A binder for this site has to satisfy two kinds of chemistry at once: greasy helix faces that need nonpolar cover, and an acidic loop beside them that needs charged or hydrogen-bonding partners. The target is a bacterial DUF1841 family protein, and the binder is a nanobody. Every structure and outcome here is a computed prediction, with no assay behind it.

Target sequence: MSDSKKRNPQKPYKGVSSALVEGEHSPALQAVLLEAVDNQIAHLNPPEVKATFDRLRSEGFSEEDARRLIGAILVSEVFDILKNDEPYNEARYVAALNRLPKMPWD

Starting nanobody: DVQLQASGGGSVQAGGSLRLSCVASQNISSIKQVGWYRQVPGSQRERVALILFTLTFYAGSVEGRFTISRDNAKNSIYLQMNNLKPEDSAVYYCRARDGSDYWGQGTQVTVSS

This is the structural model for those sequences.
Amino acid sequence: MSDSKKRNPQKPYKGVSSALVEGEHSPALQAVLLEAVDNQIAHLNPPEVKATFDRLRSEGFSEEDARRLIGAILVSEVFDILKNDEPYNEARYVAALNRLPKMPWD
Amino acid sequence: DVQLQASGGGSVQAGGSLRLSCVASQNISSIKQVGWYRQVPGSQRERVALILFTLTFYAGSVEGRFTISRDNAKNSIYLQMNNLKPEDSAVYYCRARDGSDYWGQGTQVTVSS
């Protein structure tokens, strides 16, 4: 029946998987990060998140892979903020989004 | 400049609860990073709880007992503190960050055994 159960939820897009695995292994944290990405897209906050999502879609990435790529950038920013007690740096977040699918660590 | 006014501190016995409030002098709904920090005399200020966008994070010592929230309509940031322990005694400071760094004046929490 539905192939919407496809089923490779554990076979992430290659670059995205590495970023998420390196930063976080928790399925619960991944779900929360993806919900945060959805919220940022829905509320244009910052608007560059939706712009990046739309660009990745036009470049051939699936909806889920585009969300996971953006989520990997968000988790990298969160780690830097938590580790170093840094302010959120919107320019840095946007710059990293603009370089997707190339990751900051590549 | 944004000024933050923290309140809700006080003395409570171990196991008790307190709710801290932090009211901003102007609209802070666009500020994506807000948090609560605490400091005991002679120590550095430590982060207790953080909101970044819709994400919340807690120091391990308070996870499960403290809840940070914000109400943008009231320009307020809250910290609900349950099951308080003597080691939670400190001055608690709210913080809002948006390129500038705004701190509340602090509110004392004292938890007795």
């Amino acid at each position: 029946m539905s192939d919407s159960k496809k089923r490779n939820p554990q076979k992430p897009y290659k670059g995205v998987s590495s970023a998420l695995v390196e930063g976080e292994h928790s399925p619960a944290l991944q779900a929360v990060l993806l919900e945060a990405v959805d919220n940022q897209i829905a509320h244009l906050n910052p608007p560059e998140v939706k712009a990046t999502f739309d660009r990745l879609r036009s470049e051939g990435f699936s909806e889920e892979d585009a969300r996971r790529l953006i989520g990997a950038i968000l988790v990298s920013e969160v780690f830097d903020i938590l580790k170093n007690d840094e302010p959120y740096n919107e320019a840095r977040y946007v710059a990293a989004l603009n370089r997707l699918p190339k990751m900051p660590w590549d | 400049d944004v000024q933050l006014q923290a309140s809700g501190g006080g003395s409570v016995q171990a196991g008790g609860s307190l709710r801290l409030s932090c009211v901003a002098s102007q609209n802070i709904s666009s500020i994506k990073q807000v948090g609560w920090y605490r400091q005991v005399p002679g120590s550095q200020r430590e982060r207790v709880a953080l909101i970044l966008f819709t994400l919340t994070f807690y120091a391990g010592s308070v996870e499960g007992r403290f809840t940070i929230s914000r109400d943008n309509a009231k320009n307020s940031i809250y910290l609900q503190m349950n099951n308080l322990k003597p080691e939670d005694s400190a001055v608690y400071y709210c913080r809002a960050r948006d390129g500038s760094d705004y701190w509340g004046q602090g509110t004392q929490v004292t938890v007795s055994s």

Numbering runs sequentially along each chain, with no antibody scheme. At the start, the binder's CDR2 covers the helices, with L52, L55 and F57 against target residues including V32, A36, V78 and L82. Binder Y37 and R47 in the framework, with R95 and R97 in CDR3, converge on the target's D85, while K32 and Q33 in CDR1 hold the stretch that follows it. Each round makes swaps in the incumbent, the best design so far, and is judged against it.

Round 1 makes F53Q, L55F and R97L, and scores far below the starting design. The swaps remove a ring from the target's Y88, put more bulk at its V32, L33 and A36, and drop a salt bridge to its D85. No reliable complex is predicted, so the blame cannot be divided.

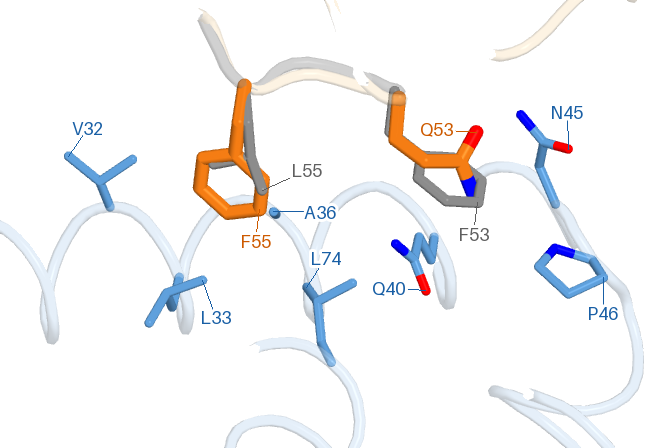
L55F and F53Q on the earlier pose near target V32, A36 and Q40, with old side chains gray, new ones orange and target residues blue. Here and below, any dashes link polar atoms that lie close in one sampled model; the description keeps to bonds found in a majority of the models.

Round 2, with Q33N, L52M and R97Y, also scores far below the incumbent. Binder Q33 normally hydrogen-bonds to the backbone of target E86 and Y88, L52 lies against target V78, I81 and Y88, and R97 pairs with target D85. With all three altered, the variant has no convincing placement.

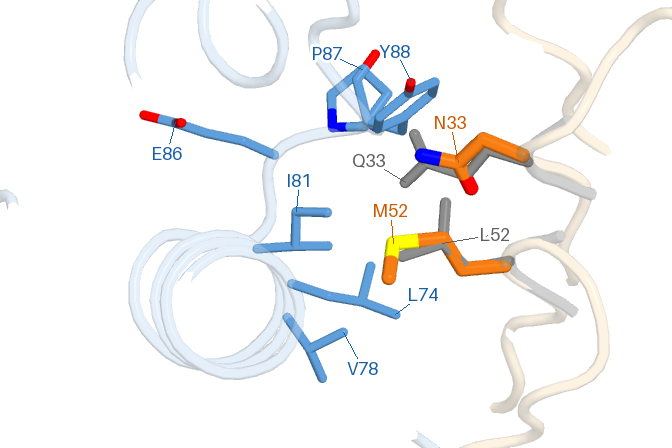
L52M and Q33N near target V78, I81, E86 and Y88.

R95Y, alone in round 3, scores below the incumbent. The arginine's salt bridge to target D85 gives way to a tyrosine that only grazes target P87. Binder Y37 and Q33 each lose a hydrogen bond too, which suggests that R95 helps organize the polar network around it.

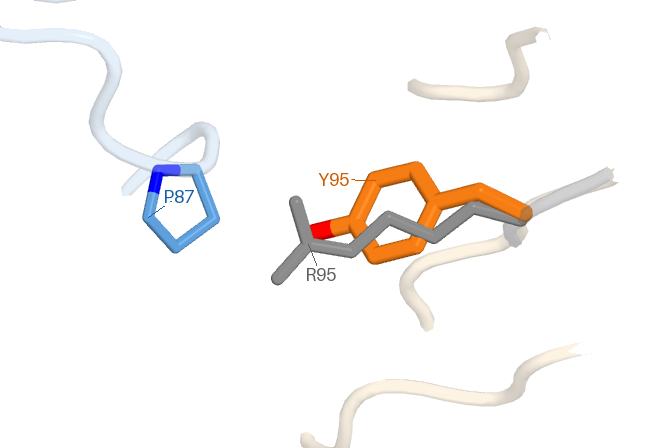
R95Y beside target P87, with the old binder laid onto the new pose.

Round 4 combines K32F, Q33W and R95K, and scores far below the incumbent. Aromatic rings replace the lysine that binds target N45 and E90 and the glutamine that reads the loop's backbone. Losing these polar partners is a plausible cause, but the prediction is too uncertain to show new contacts.

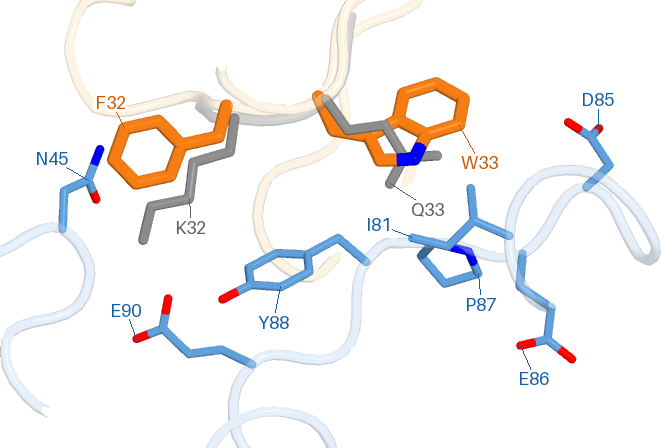
Q33W and K32F on the earlier pose near target N45, P87, Y88 and E90.

In round 5, L52F, F53L and T54V score below the incumbent. The nanobody docks differently: F52 leaves the target's V78, I81 and Y88 for a patch including V75 and W105, while L53 finds target L20 and F79, and V54 finds target L29. A greasier CDR2 may suit a competing surface, though no single swap can be blamed.

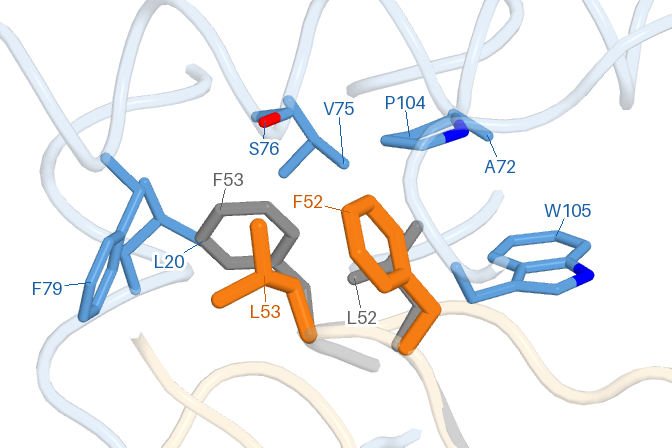
F53L and L52F near target L20, V75, F79 and W105, with the old binder laid onto the new pose.

Round 6 pairs T54D with Y58W and scores above the incumbent, so both carry forward. D54 adds a hydrogen bond to target N39, which threonine only touches. Where Y58 has no lasting contact, W58 lies along target G15, V16 and S17 and bonds backbone to backbone with S18. The pose shifts, and binder T56 makes similar bonds to target K14 and V16. This pairing with the target's strand probably explains the gain, though neither swap is tested alone.

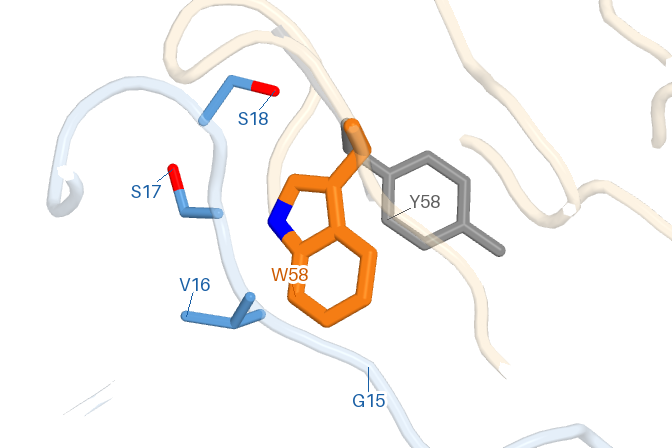
Y58W along target G15, V16, S17 and S18, with the old binder laid onto the new pose.

Round 7 tries Q33N by itself, and it scores below the new incumbent. One methylene shorter, asparagine apparently cannot reach the backbone of target E86 and Y88, and merely brushes target I81. Binder K32 also loses its salt bridge to target E90, and binder Y37 lets go of target D85.

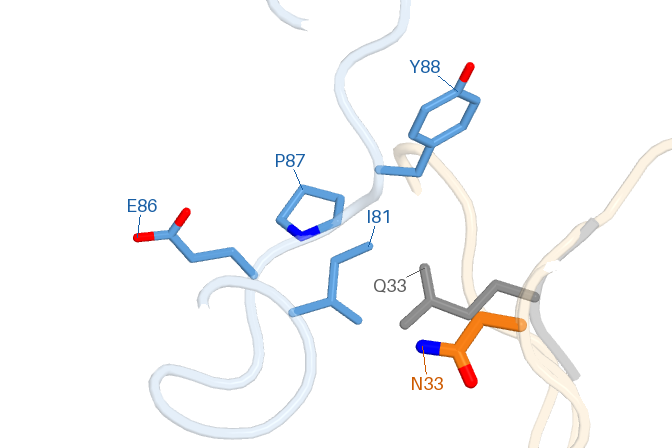
Q33N near target I81, E86, P87 and Y88.

Q33P and F53W together score far below the incumbent in round 8. Proline has no amide side chain to offer the target's loop, and tryptophan needs more room than F53 takes against target L74 and Y88. Either could matter, and no trustworthy pose emerges to separate them.

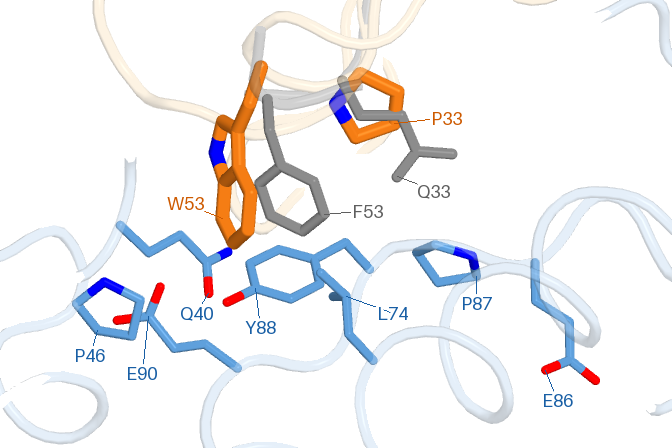
F53W and Q33P on the earlier pose near target L74, E86, P87 and Y88.

Round 9 brings F53L, T56L and R97L, scores above the incumbent and replaces it. L53 keeps target Y88 but gives up L74. L56 retains the contact with target Y13 and the backbone bonds to the strand. L97 stays on target P87 while surrendering its bonds to D85, which still has binder R47 and R95 as partners. These contacts do not explain the gain, but F53L and R97L, both seen in earlier losing rounds, are evidently acceptable in this setting.

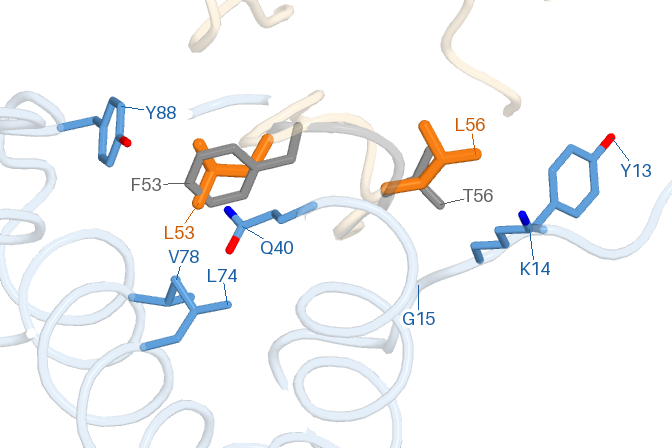
T56L and F53L near target Y13, K14, L74 and Y88.

With L55M alone, round 10 scores above the incumbent, and the swap is kept. Methionine holds target V32 and A36 as leucine does, but trades target K14 for L74. Its unbranched, flexible chain probably reaches further into the nonpolar space between the helices.

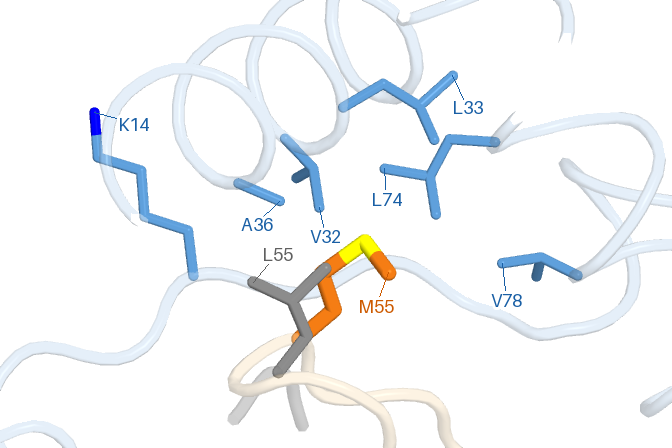
L55M among target K14, V32, A36 and L74.

Round 11 makes L52V and F57L, scoring far below the incumbent. V52 scarcely reaches target I81, where leucine spans V78, I81 and Y88. L57 keeps target V16 and L82 but loses V21 and V78. The pose shifts, and binder R47 loses its salt bridge to target D85. The smaller side chains seem to underfill the hydrophobic center.

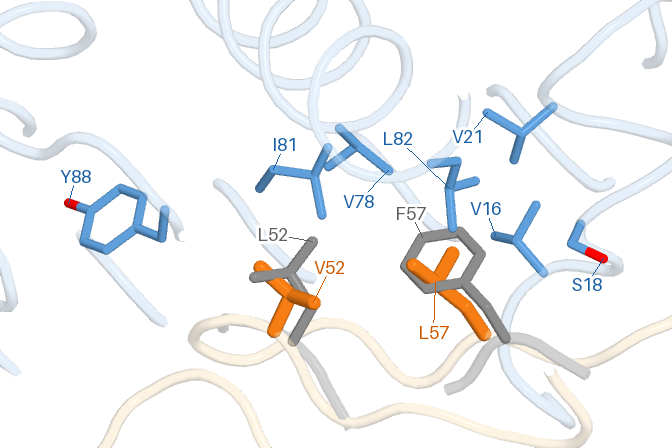
F57L and L52V near target V16, V21, V78, I81 and L82.

D54W, W58H and L97V make up round 12, which scores far below the incumbent. D54, by now hydrogen-bonded to target Y13, becomes a ring spread across target Q10, Y13, Q40 and N45. V97 still touches target P87. H58 keeps the backbone bonds but loses the side-chain packing on target G15 to S17. That loss may contribute, and the broader reach of W54 does not rescue the combination.

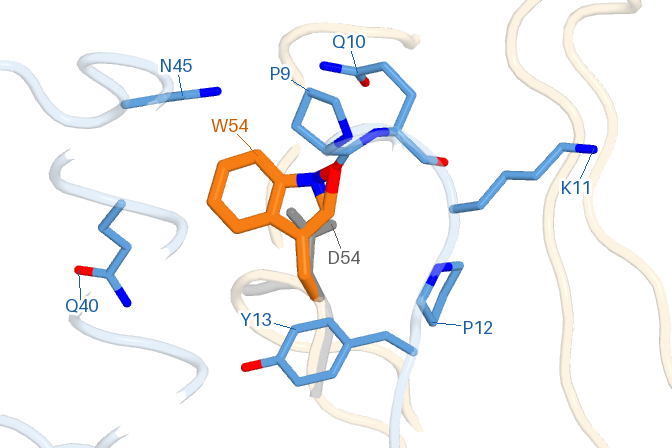
D54W near target Q10, Y13, Q40 and N45.

Round 13, with L53F, D54S and L56Y, scores below the incumbent. F53 adds target N45 and P46 to its contact with Y88. S54 leaves target Y13 for N39, and Y56 also loses Y13 while keeping the backbone bonds. Releasing that target tyrosine from two sides is a possible cause.

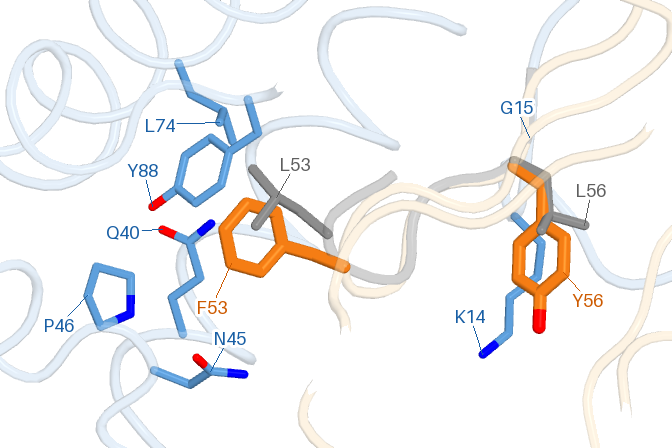
L56Y and L53F near target K14, N45, P46 and Y88.

In round 14, L53F with F57E scores far below the incumbent. F53 gains target L74, E77 and V78, but E57 abandons the pocket formed by target V16, V21, V78 and L82 and only skims the strand. The pose shifts, and binder Q33 and Y37 lose hydrogen bonds to the acidic loop. A carboxylate is costly to bury among aliphatic side chains, making F57E the likelier culprit.

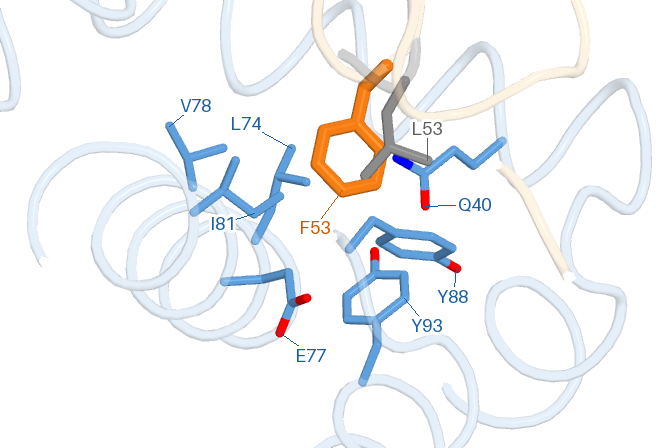
L53F near target L74, E77, V78 and Y88.

Round 15 swaps in I51N, R95L and L97I, and scores far below the incumbent. It alters the residues resting on target Y13 and P87 and removes a salt bridge to target D85. No dependable pose results, though the lost charge echoes round 3.

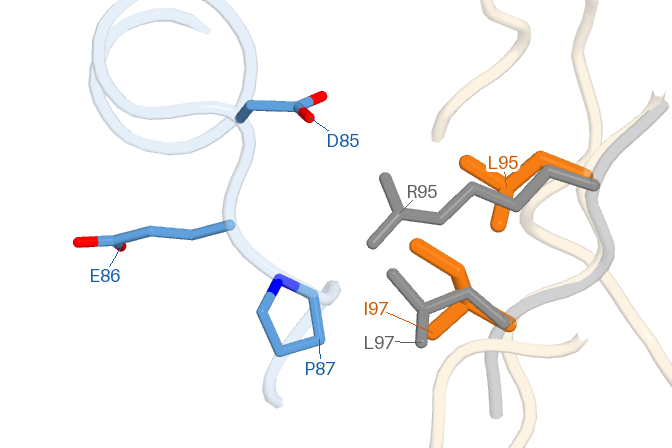
L97I and R95L on the earlier pose near target D85, E86 and P87.

L56Y and F57L, in round 16, score far below the incumbent. Y56 loses target Y13 and the backbone bond to K14, while L57 retains only target L82 from its pocket. The pose shifts, loosening binder L52 and M55. Leucine again appears too small at 57, although it is never tried alone.

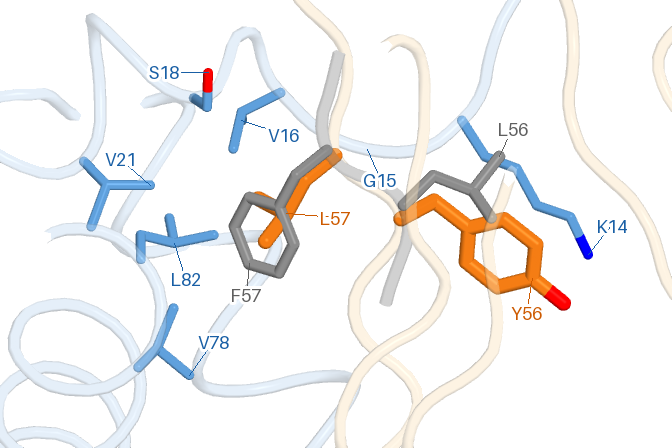
F57L and L56Y near target K14, V16, V21, V78 and L82.

The best design is that of round 10, carrying F53L, T54D, L55M, T56L, Y58W and R97L. It scores far above the start, and its interface is predicted with confidence.

Final nanobody: DVQLQASGGGSVQAGGSLRLSCVASQNISSIKQVGWYRQVPGSQRERVALILLDMLFWAGSVEGRFTISRDNAKNSIYLQMNNLKPEDSAVYYCRALDGSDYWGQGTQVTVSS

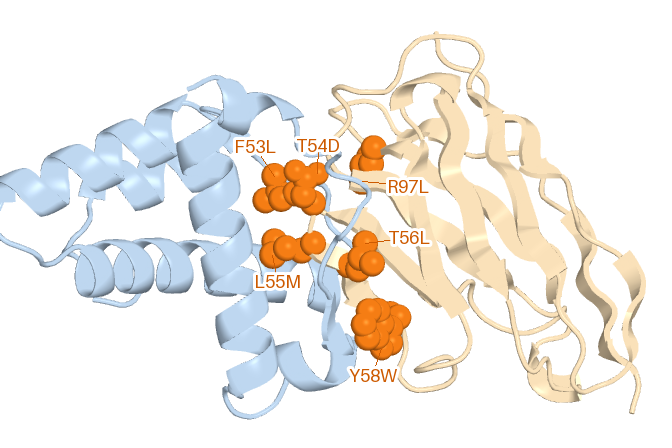
The final complex, target pale blue and binder pale orange, with the side chains changed from the start as orange spheres.

The predictions favor a CDR2 that pairs with the target's backbone from K14 to S18 while filling the space against its helices. On the binder, that means tryptophan at 58 along the strand, phenylalanine at 57 in the aliphatic pocket, leucine at 52 and flexible methionine at 55. Binder D54 and L56 hold target Y13, and leucine serves at 53 and 97, although the evidence for these comes from combined swaps.

At the acidic loop, the predictions favor keeping binder Y37, R47 and R95 around target D85, K32 against target E90, and the full length of Q33 for the loop's backbone. They argue against shortening 33, removing the charge at 95 and, with less certainty, shrinking 52 or 57, putting an acid at 57, or adding bulky rings at 32, 33 or 54.